The target was an Fe-S metabolism associated domain-containing protein from Gammaproteobacteria.

Target sequence: MIYDDLSTVSLAQLLATDNWQSKYRLITDWGRLIAPKPDLRQPMYVIKGCEASAWMAHDYSEGRHRFAFDSDSRVIKGLAALLLVHIDDKTDGELAQLNLAGLLREAGLEKHMTPSRNNGFRAMAIRACELAGVEAGLN

Starting nanobody, numbered sequentially along the chain: QVQLQESGGGLVQPGGSLRLSCAASGSIAGLLLVGWYRQPPGKQREWVATIFESGSLDYADSVKGRFAISRDNAKNTVYLQMNDLKPEDTAVYYCNALTDDGDSWGQGTQVTVSS

The two are predicted to dock like this:
């Protein structure tokens, strides 16, 4: 399984960006960090509820959760990068303390993104929690 | 890469109106955003207005209430309606679009507000 280096991605960077045109550009730049993964593009990895084609795989090894992601959409990849920096390479204890609903709300993307993009972001967070066996808190 | 062509600039008196057009070489429905920028004489380029893929709008404070951005997907064109023009609105106006591949810019169209 190939994993991406998302160390330059942060919610703080998104929040510090002071206009939406720049926030959009930042998200698409983050999308470039998620490399194509042809082996991930299989029915078993499909994220349901995302209009763009999106795939996620999960591994749990040595007490840590790992996630791999692919999509045909750079914006969806960028949103996935924001999610992944908060959940990838985490222990059960670290994931249990994570507030994904808070992350989605704090990112504040629904104002200028289509409902399809926002639903996709929510769907990938729900799927990650299902794979990791943790509560999403996303009602 | 999408190509952008601005038009509609010209000379207008204070208080007058102009409508700028930004025609795209392809569908604008697939663009993440389209914005207008301007460069006043001797100054740096500054942001004016943006229409996002969702249809939501945003404006610089200096133009709120006077300018309106809109789009016509059938004509692949984004408009900037400029009302109550002032001498400080004099600038070259540029259209910009964000795609998955990065930014595209038009050539600019001159707007001059003078009596």
């Amino acid at each position: 399984m190939i994993y991406d280096d998302l160390s330059t991605v942060s919610l703080a960077q998104l929040l510090a960006t002071d206009n939406w045109q720049s926030k959009y550009r930042l998200i698409t730049d983050w999308g470039r960090l998620i490399a194509p993964k042809p082996d991930l593009r299989q029915p078993m990895y499909v994220i349901k509820g995302c209009e763009a084609s999106a795939w996620m795989a999960h591994d749990y090894s040595e007490g840590r959760h790992r996630f791999a992601f692919d999509s045909d959409s750079r914006v969806i990849k960028g949103l996935a990068a924001l999610l992944l920096v908060h959940i990838d390479d985490k222990t059960d204890g670290e994931l249990a303390q994570l507030n994904l609903a808070g992350l989605l709300r704090e990112a504040g993307l629904e104002k200028h993104m289509t409902p399809s993009r926002n639903n996709g972001f929510r769907a990938m967070a729900i799927r990650a929690c299902e794979l990791a066996g943790v509560e999403a808190g996303l009602n | 890469q999408v190509q952008l062509q601005e038009s509609g600039g010209g000379l207008v008196q204070p208080g007058g109106s102009l409508r700028l057009s930004c025609a795209a070489s392809g569908s604008i429905a697939g663009l993440l955003l389209v914005g207008w920028y301007r460069q006043p004489p001797g100054k740096q380029r500054e942001w004016v207005a943006t229409i996002f893929e969702s249809g939501s709008l945003d404006y610089a404070d200096s133009v709120k209430g006077r300018f309106a951005i809109s789009r016509d997907n059938a004509k692949n064109t984004v408009y900037l309606q400029m009302n109550d023009l002032k001498p400080e609105d004099t600038a070259v106006y540029y259209c910009n679009a964000l795609t998955d591949d990065g930014d595209s810019w038009g050539q600019g169209t001159q707007v001059t507000v003078s009596s």

All structures, and all verdicts on whether binding rose, fell or held, were computed rather than measured.

## Mutant 1: L33F, S54P

L33F with S54P was predicted to make binding stronger. In the binder's CDR1, L33 had rested against the target's helical residues Q21 and Y24, and the larger F33 also reached R25. In CDR2, P54 gave up serine's hydrogen bond to the backbone of target H112 but lay along the loop from H112 to T114. Binder G30 and L31 gained backbone hydrogen bonds to target R117, while binder E53 lost its bond to Y24. Broader packing may explain the gain, though neither swap was tested alone. This mutant became the baseline.

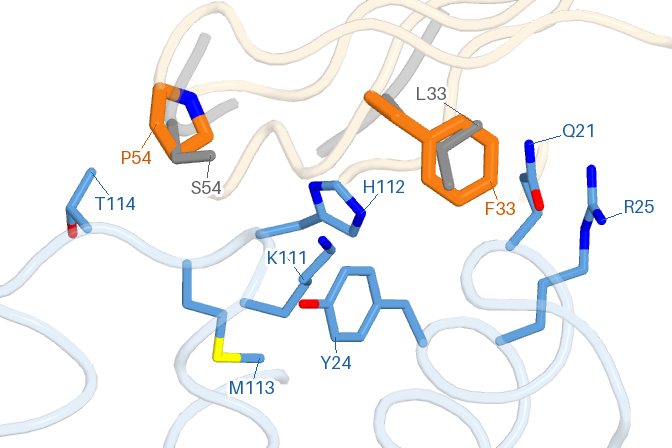
S54P and L33F near target Q21, Y24, R25 and H112 to T114, with old side chains gray, new ones orange and target residues blue. Here and below, any dashes link polar atoms that lie close in one sampled model; the discussion ignores those that don't recur across predictions.

## Mutant 2: L32I, F33P, S56I

Predicted binding strength for the L32I, F33P, S56I mutant seemed far lower than for the baseline. No reliable pose emerged. In the baseline, L32 touched target V75 and S56 hydrogen-bonded to target H112. Isoleucine could not make that bond, and proline removed the ring at 33 while constraining the backbone, so several causes were plausible.

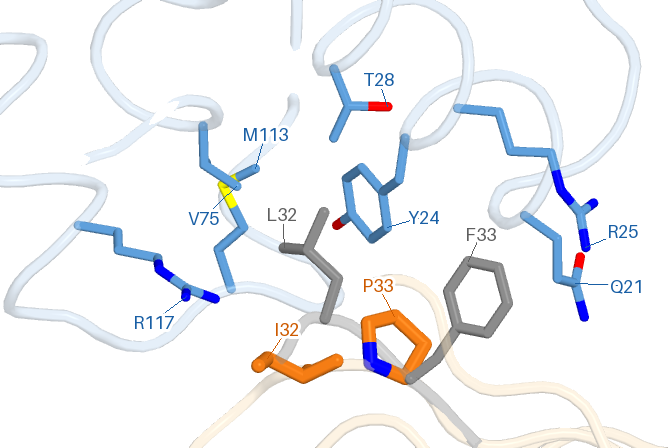
L32I and F33P laid onto the earlier pose, near target Q21, Y24, R25 and V75.

## Mutant 3: T99S, D100E, G102S

With T99S, D100E and G102S in CDR3, predicted binding moved upward. D100 had already hydrogen-bonded to the backbone of target R74 and V75. E100, one carbon longer, kept those bonds and added a hydrogen bond to S73 and a salt bridge with R117, while binder G30 and L31 let go of R117. S99 only grazed target T28, and S102 made no lasting contact. The glutamate's reach was thus the likeliest cause, though it was not isolated. All three swaps entered the baseline.

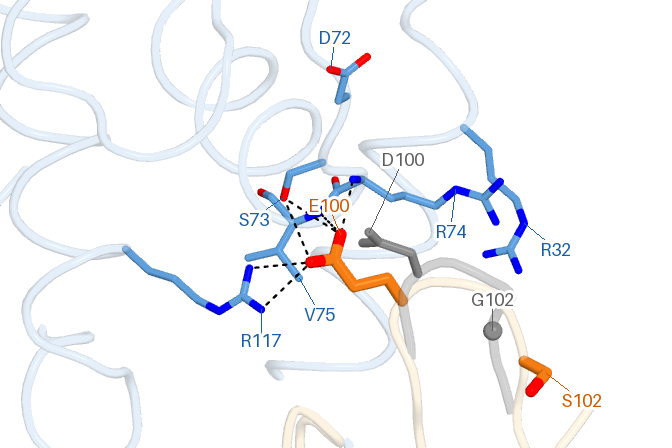
D100E and G102S near target S73, R74, V75 and R117.

## Mutant 4: L32T, S56D

Computationally, the binder carrying L32T and S56D bound much less favorably than the baseline. It could not be placed with confidence. Threonine offered less nonpolar surface than L32 had presented to target Y24 and V75, and aspartate put a charge where S56 had bonded to H112. Either could have been responsible.

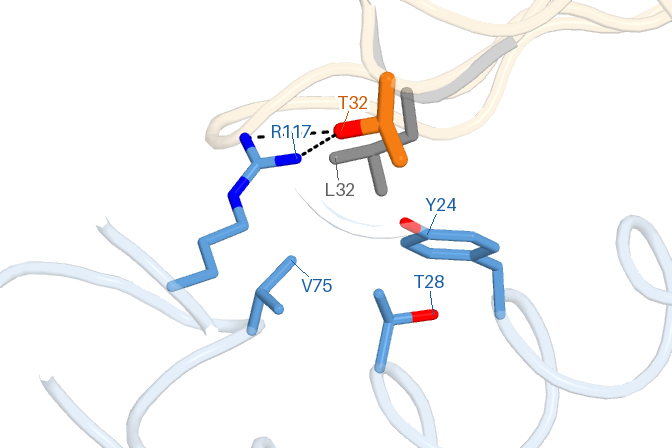
L32T near target Y24, T28, V75 and R117.

## Mutant 5: L32S, L57V, D103K

In terms of predicted binding, L32S with L57V and D103K was a large step backward. The binder's position was again uncertain. L57 had only brushed target H112, so the other swaps were likelier causes. Serine removed most of the side chain that met target Y24 and V75, and lysine put a positive charge where D103 had paired with the positive target R25.

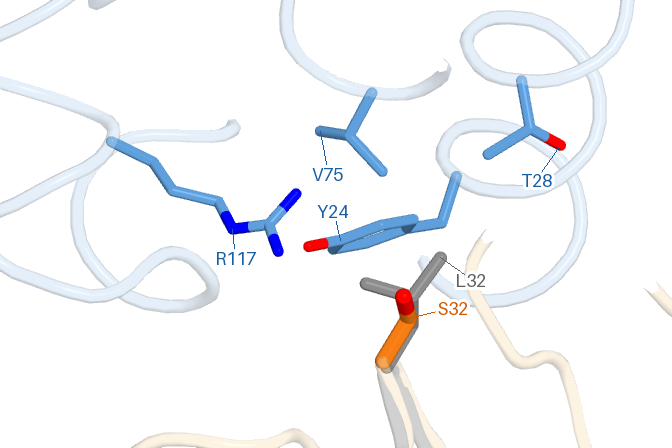
L32S near target Y24, T28, V75 and R117.

## Mutant 6: F52Y, L57M, D101L

F52Y, L57M and D101L together made predicted binding essentially no different. In CDR2, Y52 kept phenylalanine's packing against target W20, Y24 and H112 and added a hydrogen bond to Q21. Binder positions 57 and 101 stayed at the fringe, near target H112 and R74 respectively. Preserving the six-membered ring apparently preserved the fit, but the extra bond brought no evident net gain. The baseline was retained.

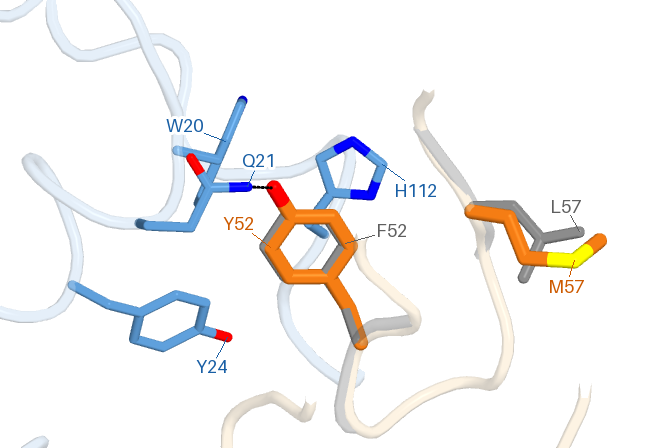
F52Y and L57M near target W20, Q21, Y24 and H112.

## Mutant 7: F33T, E100S

The F33T, E100S mutant seemed, by prediction, to bind far more weakly than the baseline. T33 still touched target Q21 and Y24 and even hydrogen-bonded to Q21. S100 kept the bonds to S73 and the R74 and V75 backbone, but lost the packing there and the R117 salt bridge. Small polar residues evidently could supply hydrogen bonds, yet probably could not replace the ring's surface or the acid's charge.

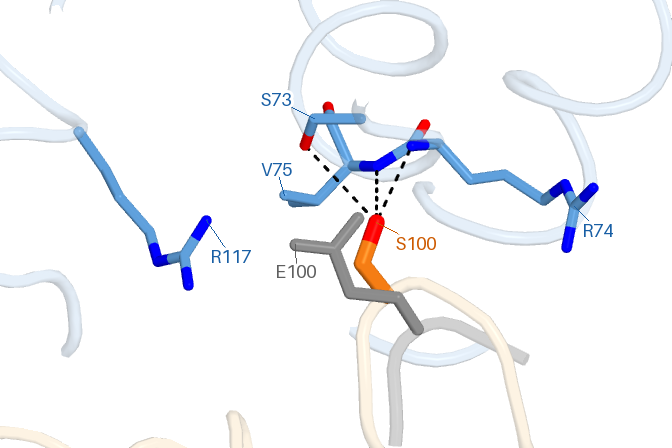
E100S near target S73, R74, V75 and R117.

## Mutant 8: F52H, D58S, S99T

For F52H, D58S and S99T, the predicted direction of binding was sharply downward. No dependable pose was found. D58 had no persistent target contact, and S99T restored a starting residue at the edge of the interface. Suspicion therefore fell on H52, whose smaller, more polar ring may have suited target W20, Y24 and H112 poorly.

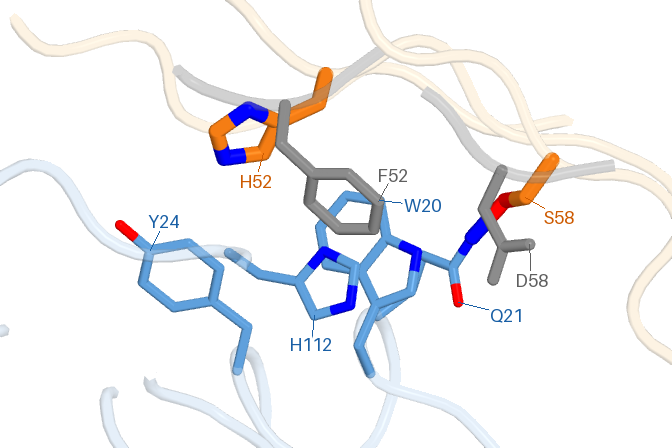
F52H and D58S near target W20, Q21, Y24 and H112.

## Mutant 9: F33Y, F52A

In the calculations, the binder carrying F33Y and F52A compared very unfavorably with the baseline. Its placement was unresolved. Alanine deleted the ring that had met target W20, Y24 and H112, which alone might have sufficed. Whether a tyrosine at 33 could fit against Q21 and Y24 remained open.

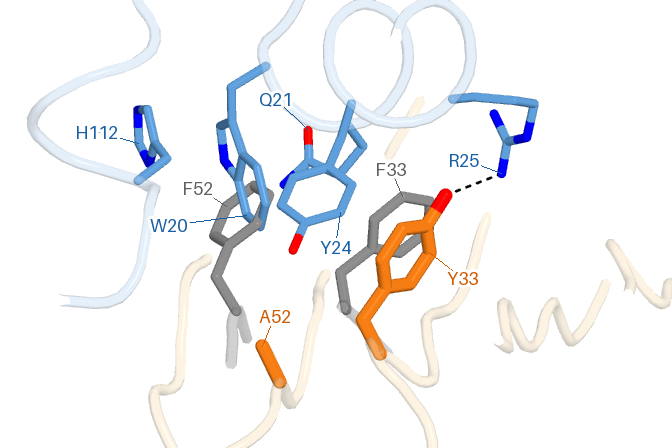
F33Y and F52A near target W20, Q21, Y24, R25 and H112.

## Mutant 10: F33I, T50I, D101S

F33I with T50I and D101S was a major setback for predicted binding. I33 retained target Y24 but lost Q21. In CDR2, I50 still touched Q21 but lacked the hydroxyl through which T50 had bonded to it, and S101 had no stable contact. The binder's framework Y37 picked up Q21, while its L32 and L98 left Y24 and its P54 left T114. The binder appeared to have shifted, loosening its hold around Y24.

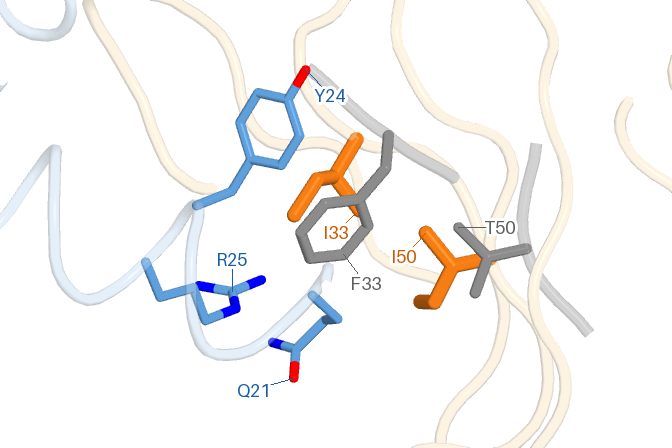
F33I and T50I near target Q21, Y24 and R25.

## Mutant 11: F33L, S56N

F33L with S56N was expected to make binding much weaker. The restored L33 touched target Q21 and Y24, as F33 had, but N56 only skimmed H112 and lost serine's hydrogen bond. Binder E53 and P54 both came away from target T114, and P54 from M113 too. New framework contacts through Y37 and W47 apparently could not offset this looser grip on the loop.

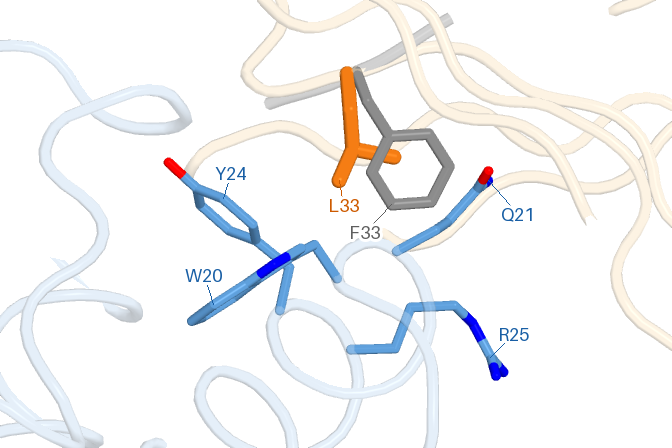
F33L near target W20, Q21, Y24 and R25.

## Mutant 12: L32F, D58E

Modelled binding strength for the L32F, D58E mutant seemed lower than for the baseline. F32 added target T28 and R117 to leucine's partners, Y24 and V75. Unlike D58, E58 reached the target, forming a salt bridge with K111 and a hydrogen bond to H112. However, binder E100 lost its packing and hydrogen bond with V75. The bulkier ring may have crowded it, although the contacts did not clearly explain the net loss.

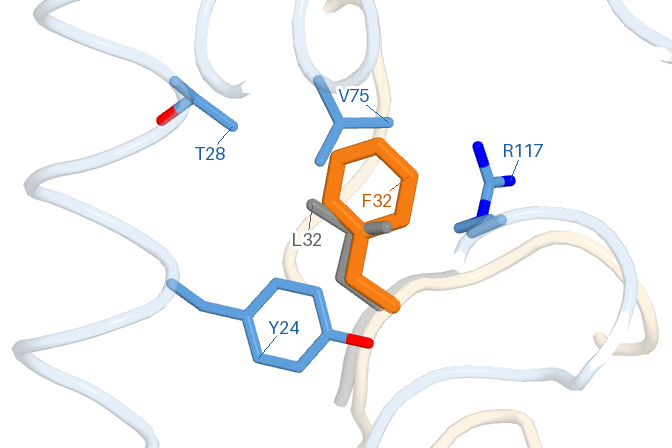
L32F near target Y24, T28, V75 and R117.

## Mutant 13: F52W, S56T, E100P

Under F52W, S56T and E100P, predicted binding went steeply downward. W52 kept phenylalanine's partners and added target Q21, while T56 bonded to the K111 backbone instead of H112. P100 merely rested on target V75. With neither a carboxylate nor a backbone NH, it lost all of glutamate's hydrogen bonds and the R117 salt bridge, which was probably the main cost.

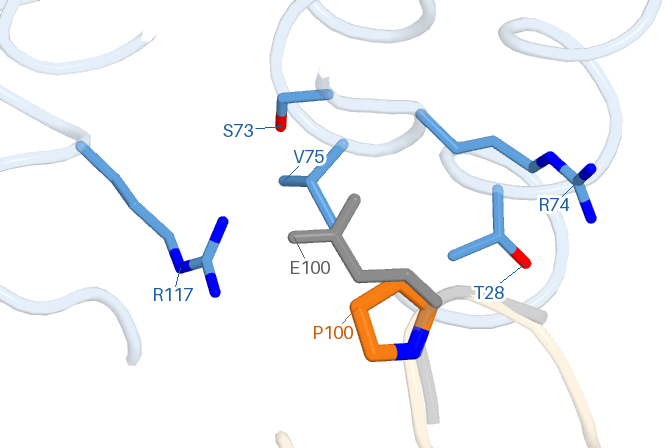
E100P near target S73, R74, V75 and R117.

## Mutant 14: F33V, T50H, E100Y

The binder carrying F33V, T50H and E100Y was computed to bind far less favorably than the baseline. It gave no trustworthy pose. Valine shrank the surface facing target Q21 and Y24, histidine put a bulky ring where T50 had bonded to Q21, and tyrosine removed the charge paired with R117. Their effects could not be separated.

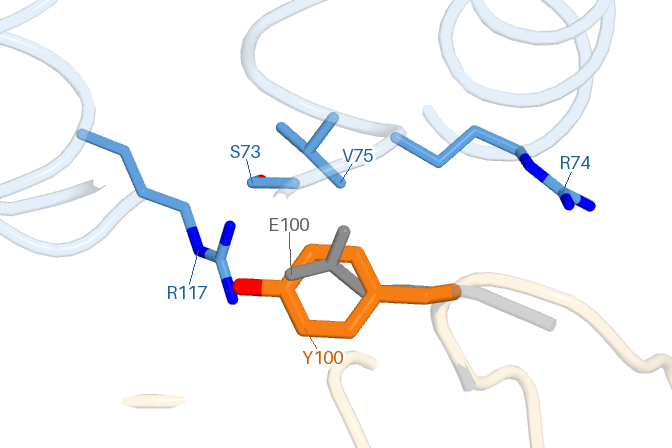
E100Y laid onto the earlier pose, near target S73, R74, V75 and R117.

## Mutant 15: L32T, T50I, D101N

For predicted binding, L32T with T50I and D101N was a long step back from the baseline. T32 kept target Y24 but lost V75, I50 lost the hydrogen bond to Q21, and N101 held no lasting contact. Binder L98 also left target R25. As in mutant 10, which shared T50I, framework Y37 took up Q21, hinting that the threonine had helped set the binder's position.

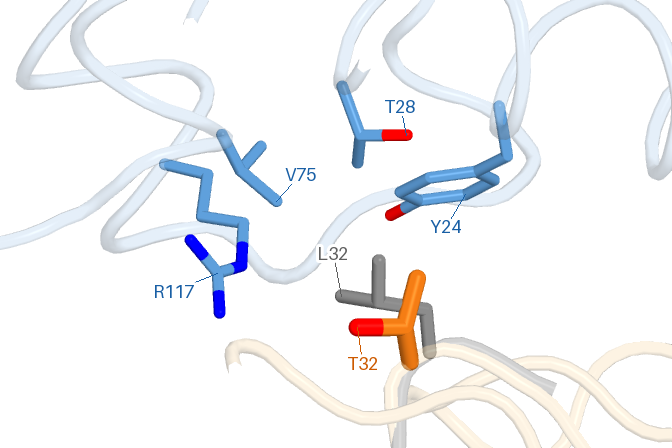
L32T near target Y24, T28, V75 and R117.

## The final design

Mutant 3 was the best overall. It carried L33F, S54P, T99S, D100E and G102S, had a confidently modelled interface, and was predicted to bind far better than the start.

Final sequence: QVQLQESGGGLVQPGGSLRLSCAASGSIAGLLFVGWYRQPPGKQREWVATIFEPGSLDYADSVKGRFAISRDNAKNTVYLQMNDLKPEDTAVYYCNALSEDSDSWGQGTQVTVSS

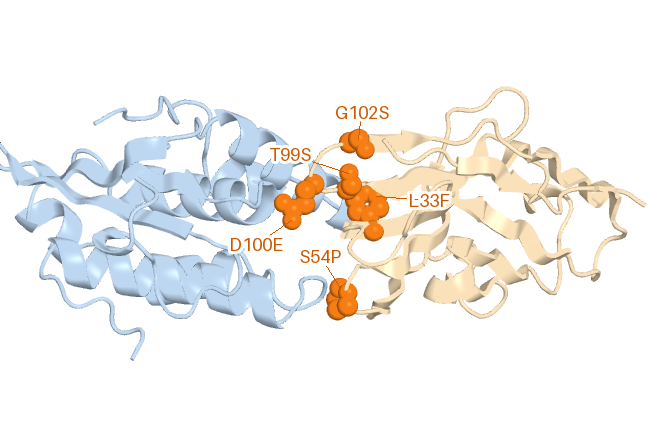
The whole final complex, with the target pale blue, the binder pale orange and side chains that differ from the start as orange spheres.

## What the target wanted

Because swaps always came in groups, preferences at single positions remained inferences. Around target W20, Q21, Y24 and V75, the predictions favored well-fitted nonpolar side chains: leucine at binder 32 and 98, phenylalanine at 33, and phenylalanine or tyrosine at 52. Along the target's H112 to T114 loop, they favored proline at 54 and a small hydrogen-bonding serine at 56.

The favored polar partners were threonine at binder 50 for target Q21, N96 and the acidic D103 for R25, and glutamates at 53 and 100 for R117, with E100 also bonding to the S73 to V75 stretch. Peripheral binder positions 57 and 101 appeared more permissive.

The predictions argued against shrinking the side chains at 32, 33 or 52, adding bulk at 32 or 56, dropping the hydroxyl at 50, and removing the negative charge at 100 or reversing it at 103. New contacts did not improve predicted binding in mutants that gave up these central ones.